Design review of a nanobody against a cytoplasmic protein

Target, a cytoplasmic protein or one domain of it: MKDYMENVLPLGSVVRVNFDEKVEYVITTRGVLLDDETFYDYGGVLHPVGLTAESYKLFNHSDIVEVKFEGYKNKIETQFAAKFKVWRNEFVEKVIEKNKEEKEEQLVEG

Starting nanobody (VHH): QVQLQESGGGLVQAGGSLRLSCAASGGTSSIVIMAWFRQAPGKAREFAAGIRWKGGKTDYEDSVKGRFTISRDNAKNTMYLQMNSLKPEDTAVYYCAAATVFYFGAGTNEGSYDYWGKGTQVTVSS

Folding the sequences together gives this model.
Amino acid sequence: MKDYMENVLPLGSVVRVNFDEKVEYVITTRGVLLDDETFYDYGGVLHPVGLTAESYKLFNHSDIVEVKFEGYKNKIETQFAAKFKVWRNEFVEKVIEKNKEEKEEQLVEG
Amino acid sequence: QVQLQESGGGLVQAGGSLRLSCAASGGTSSIVIMAWFRQAPGKAREFAAGIRWKGGKTDYEDSVKGRFTISRDNAKNTMYLQMNSLKPEDTAVYYCAAATVFYFGAGTNEGSYDYWGKGTQVTVSS
Repeated sequence: MKDYMENVLPLGSVVRVNFDEKVEYVITTRGVLLDDETFYDYGGVLHPVGLTAESYKLFNHSDIVEVKFEGYKNKIETQFAAKFKVWRNEFVEKVIEKNKEEKEEQLVEG
Repeated sequence: QVQLQESGGGLVQAGGSLRLSCAASGGTSSIVIMAWFRQAPGKAREFAAGIRWKGGKTDYEDSVKGRFTISRDNAKNTMYLQMNSLKPEDTAVYYCAAATVFYFGAGTNEGSYDYWGKGTQVTVSS
């Protein structure tokens, strides 16, 4: 579902996510691309423990069910967020186009 | 473990060209991004050019844009840096680097790269 983003959350934001609703995560990373071209909007760590071998999780904005606290914003963060949204939207558009091609190929083979 | 080996460095006159190669081996299917960094005598190591392993999107440091071209040969697991219109200021040790995770905004930061070659010397005489 989430194919666009109104506002990217800043570092230090505290959120609850749909896959682990009993705990809160602190956002520590924005924009991760893995070796299989899977991308994630965020990386976060378990509040209040912070970074440990087991606490770091990757997730997308659409996984967030509640924003408990919105982190620090300044001019540099605003500029980063604008560039991130452009990059993310280009990546999302590429994935959508690839999915259309795969559906069209399946119909032709039919 | 990913292993990287640079080649193609040498001495060239200003205005000349060189092509650097970086051969990658061991675990190369996990590479997401590769880059060239360079270190001039007495200076910090700096980003020169990068290429995303899948999709092929490239990025260049401003001082080399238009003169250097980064590319990849998927069949050989090899990255190249074509360096044209070389200047004495391009004299440096050129390092190949690779990472298995790409972080937006961090591709020019050497700390984002886990695997490094030993470097190849490029010397541009005036």

The site combined a stretch of strand and loop, target T29 to D35, with a helical face bearing F80, K83, F84, W87, E90 and F91. Nothing here was measured experimentally: all structures and binding outcomes were computed predictions. Residues are numbered sequentially along each chain, not by an antibody scheme.

In the starting nanobody's CDR3, F102 and F104 made backbone-to-backbone hydrogen bonds with target L33 and G31, respectively, and F104 nestled among target G31, F80, K83, F84 and W87. Binder V101 touched target L34, and Y103 lay against target T29 and V32. The binder's own V32, in CDR1, covered target L33 to D35. In CDR2, R52 rested on target L33, K57 formed a salt bridge with target E90, and K54 sat near the like-charged target K98. Each variant was built on the template, meaning the best design up to that point.

S30→A + K54→Q + F104→Y scored far below the starting design. The variant had no reliable placement on the target. A hydroxyl at binder position 104 may have suited the largely nonpolar surroundings poorly, but the other mutations could also have been responsible.

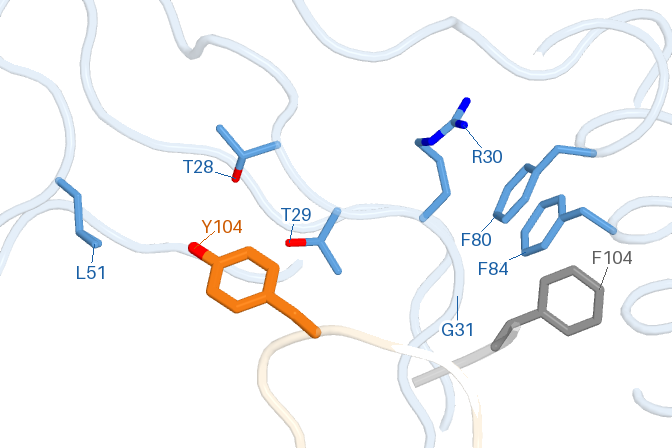
F104→Y overlaid on the template's pose near target G31, F80 and F84, with the old side chain gray, the new one orange and target residues blue. These views use one predicted model apiece and draw its polar contacts as dashes; the discussion ignores those that don't recur across predictions.

S30→D + V32→M + T100→Q also ranked far lower, and its binding mode was uncertain. Of these binder residues, only V32 had made steady contact. A longer methionine might have crowded target L33 to D35, while the new aspartate might have been repelled by target D35.

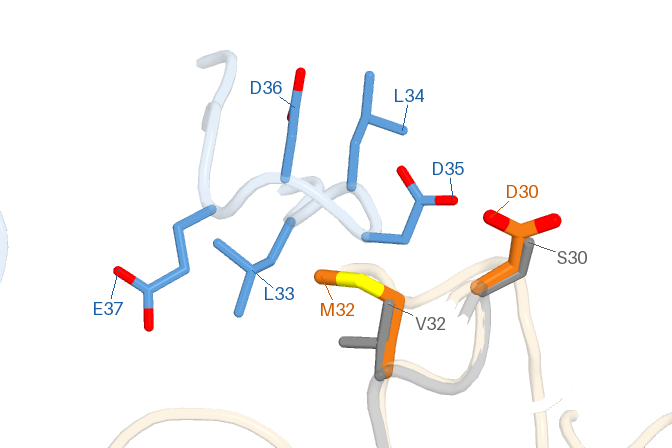
V32→M and S30→D overlaid on the template's pose, beside target L33 to E37.

With T100→Y + F104→M, predicted binding was much weaker. No convincing complex emerged. Methionine kept binder position 104 hydrophobic, but plausibly could not replace a flat, rigid ring among the target's aromatics. The effect of the bulky tyrosine could not be separated from this.

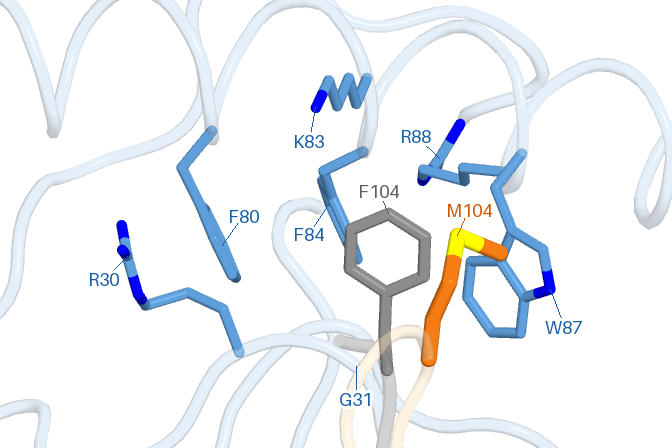
F104→M overlaid on the template's pose, among target F80, K83, F84 and W87.

S30→W + T100→P + F102→I scored far below the template, without a settled pose. Binder F102 had both leaned on target L33 and bonded to its backbone. A β-branched residue there and a proline nearby may have bent CDR3 away from that pairing.

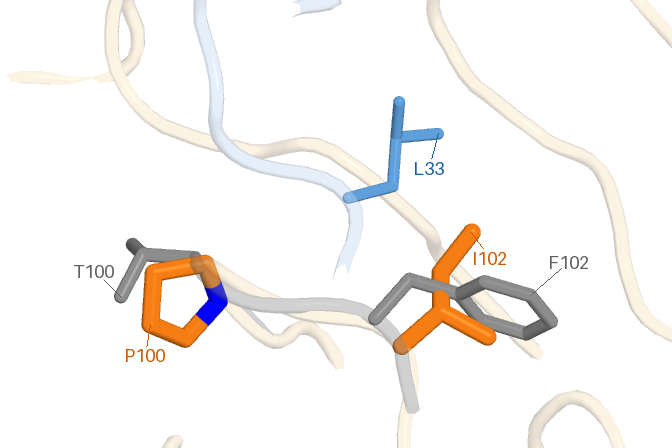
F102→I and T100→P overlaid on the template's pose, next to target L33.

R52→F + F102→Y ranked higher and became the template. Both binder positions stayed against target L33 and now also reached target W87, while the backbone bond at 102 survived. Aromatic rings seemed well suited to this leucine and tryptophan surface, although neither mutation was tested alone.

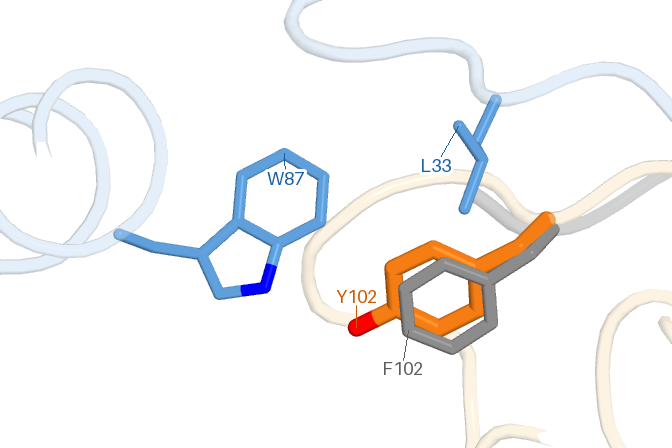
F102→Y with target L33 and W87.

T100→R + F104→N fell far below the new template and could not be placed with confidence. In the template, binder T100 had acquired a backbone hydrogen bond with target D35, which arginine may have disturbed. Asparagine at 104 offered a small polar amide to a hydrophobic pocket, probably a poor exchange for the ring.

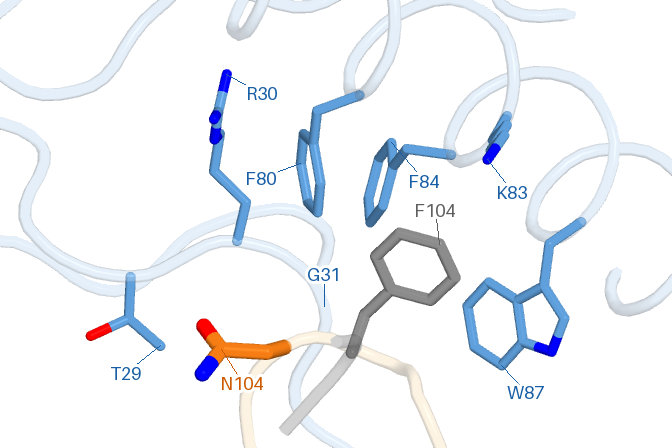
F104→N with target G31, F80, F84 and W87.

Predicted binding was stronger with I31→L + K57→Y, and both mutations were carried forward. Binder position 31 had no steady contact before or after. Position 57 gave up its salt bridge with target E90 and laid a ring against target W87 and F91, suggesting that covering these aromatics was worth more than the charge pair. Elsewhere, binder F52 reached target F91 and K54 gained a hydrogen bond to the backbone of target D35, while Y102 lost its packing against target L33.

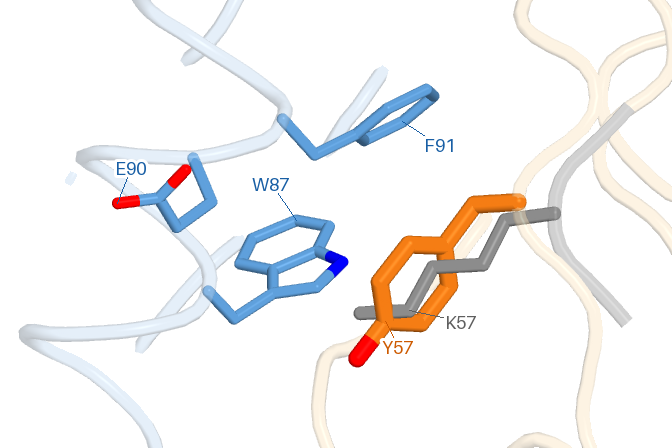
K57→Y with target W87, E90 and F91.

K54→Y + Y102→E ranked far lower, leaving no dependable pose. Besides bonding to target D35, binder K54 had lain along target E37 and made a backbone hydrogen bond to target N99. Tyrosine removed a positive charge beside acidic residues, and glutamate took away the ring that met target W87. Either could explain the loss.

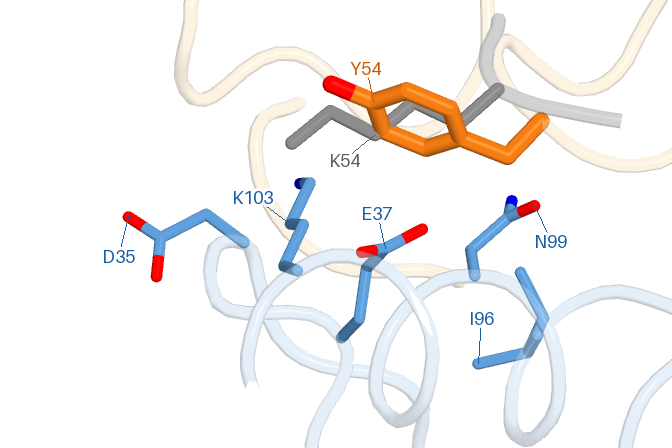
K54→Y overlaid on the template's pose, near target D35, E37 and N99.

S30→N + K54→L gave much weaker predicted binding, though the complex remained interpretable. Binder N30 touched target D35 as serine had, but L54 lost the lysine's hydrogen bonds and only grazed target E37, V95 and K98. This pointed to position 54, where a long, positively charged hydrogen-bond donor appeared to suit the acidic patch.

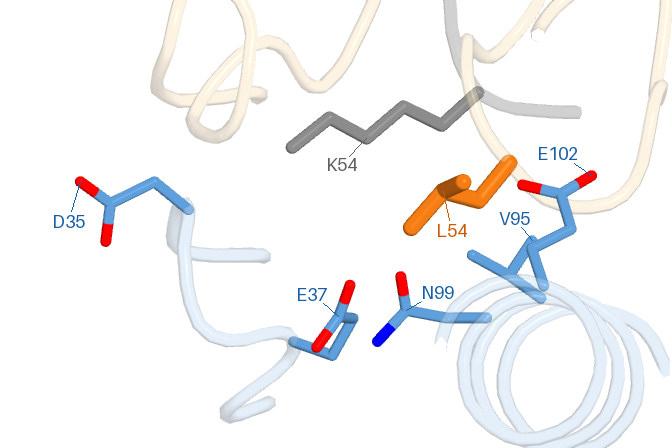
K54→L with target D35, E37, V95 and N99.

G55→S + T108→G + E110→P scored above the template and replaced it. Binder S55 brushed target F91 and V95 as glycine had, and now E37 too, while CDR3 positions 108 and 110 still made no steady contact. Binder V32 gained packing with target L34, but F52 and Y57 lost theirs with target W87. These contacts did not explain the improvement; altered loop shape was one possibility.

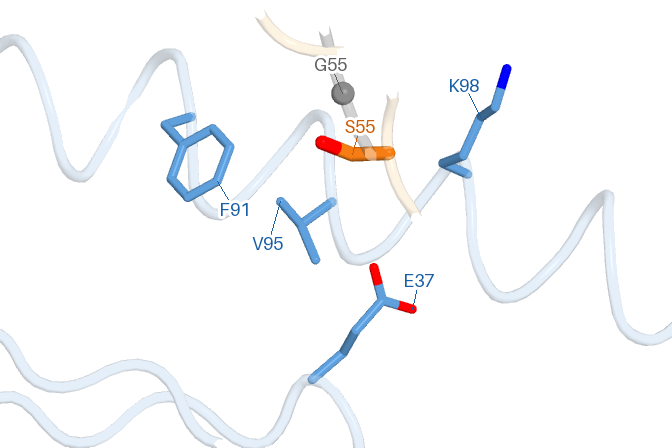
G55→S with target E37, F91, V95 and K98.

S30→N + V101→K + F104→I ranked far lower than this template, and its position on the target was unresolved. Lysine put a charge where binder V101 had met the nonpolar target L34. Isoleucine, though hydrophobic, probably lacked the shape and reach of the ring at 104.

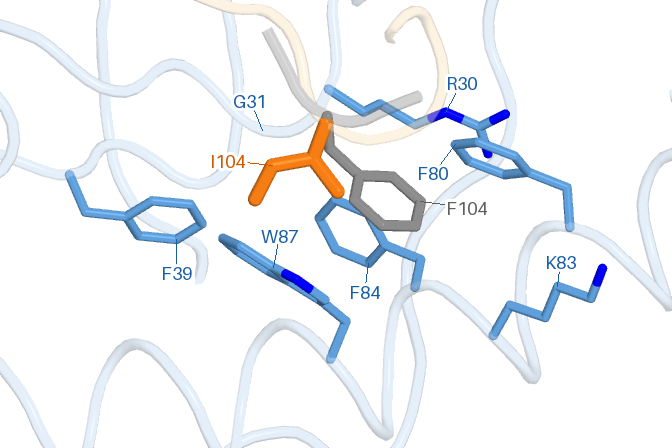
F104→I with target G31, F80, F84 and W87.

For Y102→S + F104→L, predicted binding was again much weaker, with no trustworthy pose. The variant removed both CDR3 rings that had touched target W87. Tyrosine, methionine, asparagine, isoleucine and leucine at binder position 104 had now all accompanied large losses, suggesting a close fit for phenylalanine, though always alongside other mutations.

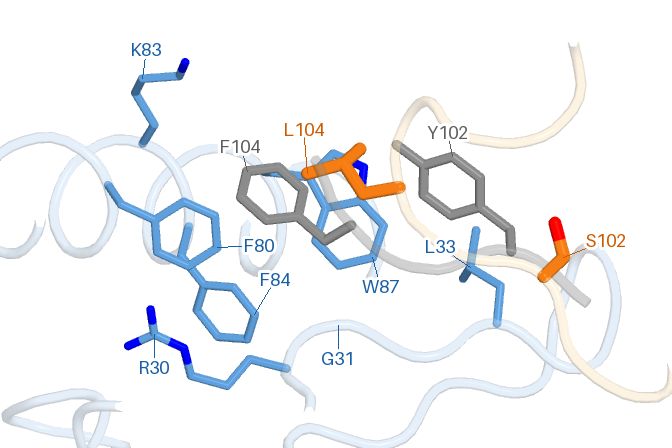
F104→L and Y102→S with target G31, L33, F84 and W87.

F52→R + Y57→K, a return to the starting residues at both positions, scored below the template. Both side chains formed salt bridges with target E90, and R52 still touched target L33. However, their packing against target F91 disappeared, as did the bond from binder K54 to target D35. Charge pairing again appeared less useful here than aromatic contact, perhaps because water competes for surface charges.

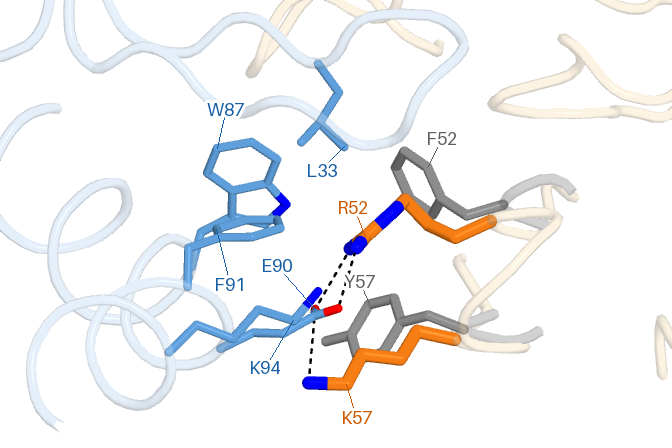
F52→R and Y57→K with target L33, W87, E90 and F91.

S29→G + F52→L + Y103→G came in far below the template and had no well-defined binding mode. Binder S29 had only skimmed target D35, so the likelier costs were the lost rings: F52 against target L33 and F91, and Y103 against target T29 and V32. Glycine may also have loosened CDR3 between its backbone-bonded residues.

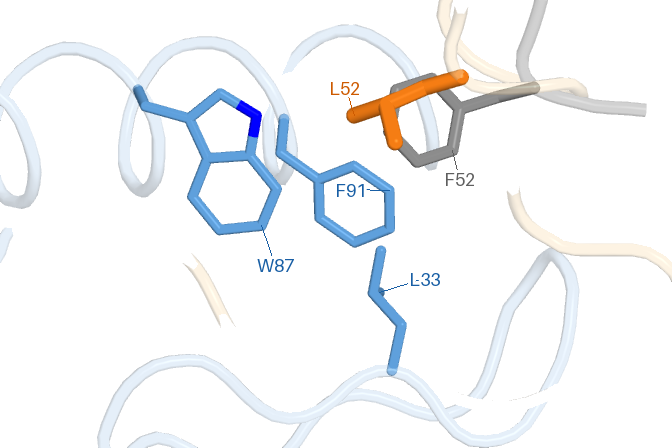
F52→L with target L33, W87 and F91.

S30→N + F52→R + Y103→D likewise ranked far lower, with no credible placement. Arginine at binder position 52 had been compatible with a defined complex before, which cast suspicion on position 103. A short, charged aspartate was presumably a poor cover for target T29 and V32.

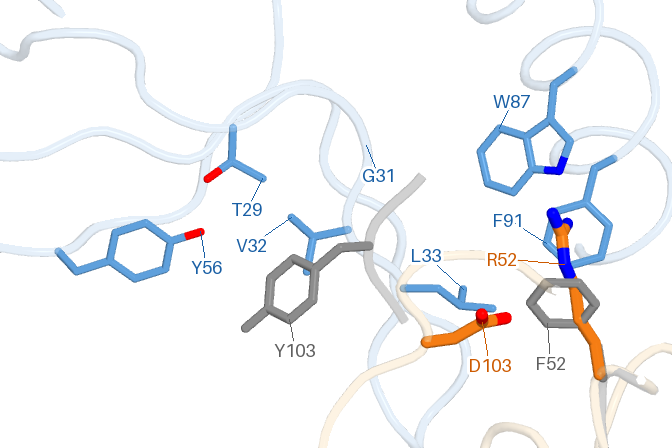
F52→R and Y103→D overlaid on the template's pose, with target T29, V32, L33 and F91.

S30→K + V101→F made predicted binding much weaker. Yet binder K30 formed a salt bridge with target D35, F101 stayed on target L34, and F52 and Y57 regained target W87. The contacts did not account for the drop. The larger ring at 101 may have strained the fit, and added contacts were evidently no guarantee of a better design.

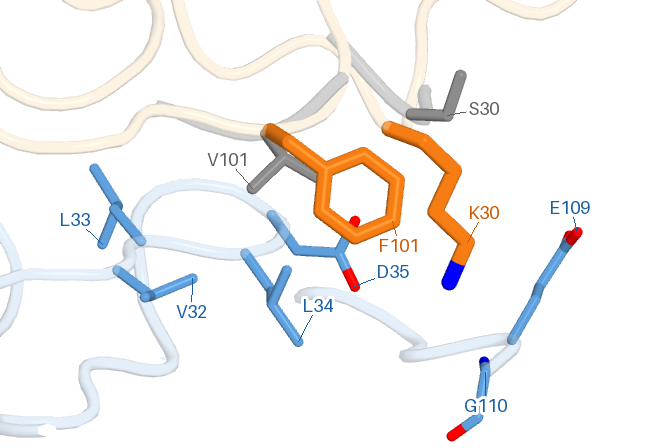
V101→F and S30→K with target L33, L34 and D35.

F52→R + Y57→S + V101→I scored far below the template. Binder I101 kept target L34, but R52 made only glancing contact with target L33, W87 and F91, and S57 had no steady partner. The bond from binder K54 to target D35 was also lost. Unlike the earlier reversion, this variant gained no salt bridges in exchange for the CDR2 rings, which may explain its larger fall.

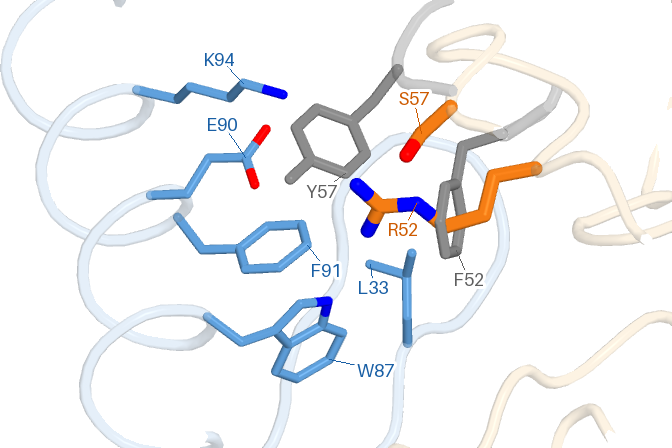
F52→R and Y57→S with target L33, W87, E90 and F91.

V32→P + Y102→F ranked far lower as well. Binder P32 still covered target L33 to D35, F102 kept its backbone bond and touched target L33 and W87, and F52 regained target W87. The visible loss was the bond from binder K54 to target D35. Proline may have shifted the neighboring loops, but the contacts gave little explanation for so large a drop.

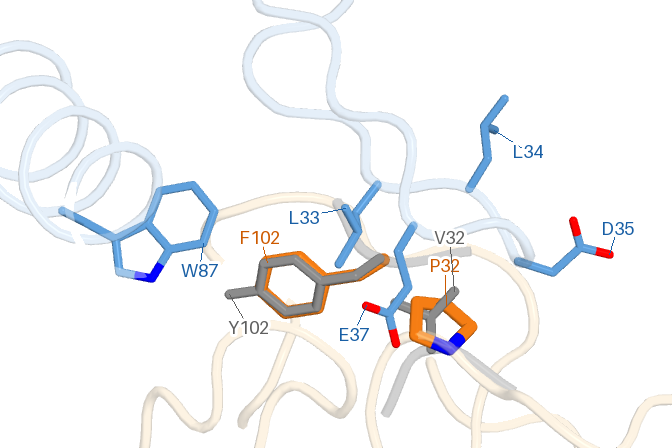
Y102→F and V32→P with target L33, L34, D35 and W87.

The best design overall carried I31→L + R52→F + G55→S + K57→Y + F102→Y + T108→G + E110→P. It ranked far higher than the starting nanobody, and its interface was predicted with confidence.

Its sequence: QVQLQESGGGLVQAGGSLRLSCAASGGTSSLVIMAWFRQAPGKAREFAAGIFWKSGYTDYEDSVKGRFTISRDNAKNTMYLQMNSLKPEDTAVYYCAAATVYYFGAGGNPGSYDYWGKGTQVTVSS

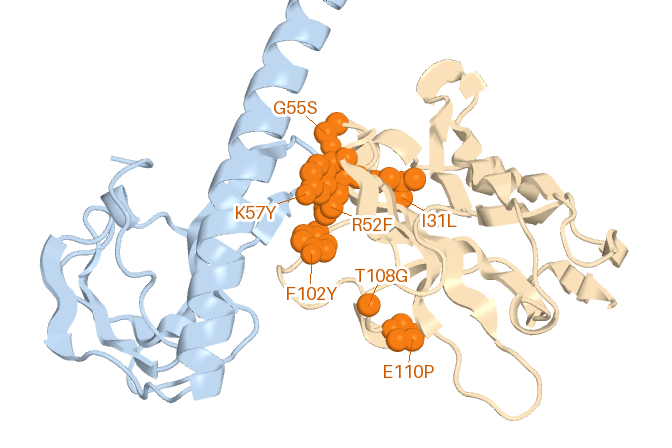
The final complex, with the target pale blue, the binder pale orange and side chains that differ from the start as orange spheres.

The predictions favored a binder whose CDR3 paired with the backbone of target G31 and L33 and set F104 among target F80, K83, F84 and W87. Around that anchor they favored aromatic rings: Y102 on target W87, Y103 on target T29 and V32, and F52 and Y57 on target F91. They also favored compact valines at binder positions 32 and 101 against target L34, and a lysine at 54 beside target D35 and E37.

They disfavored replacing binder F104 or K54, putting small or charged residues at 102 or 103, and trading the CDR2 rings for salt bridges with target E90. Every variant that changed binder S30, V32, T100 or V101 also ranked far lower. Because mutations always came in groups, each of these single-position preferences remained an inference.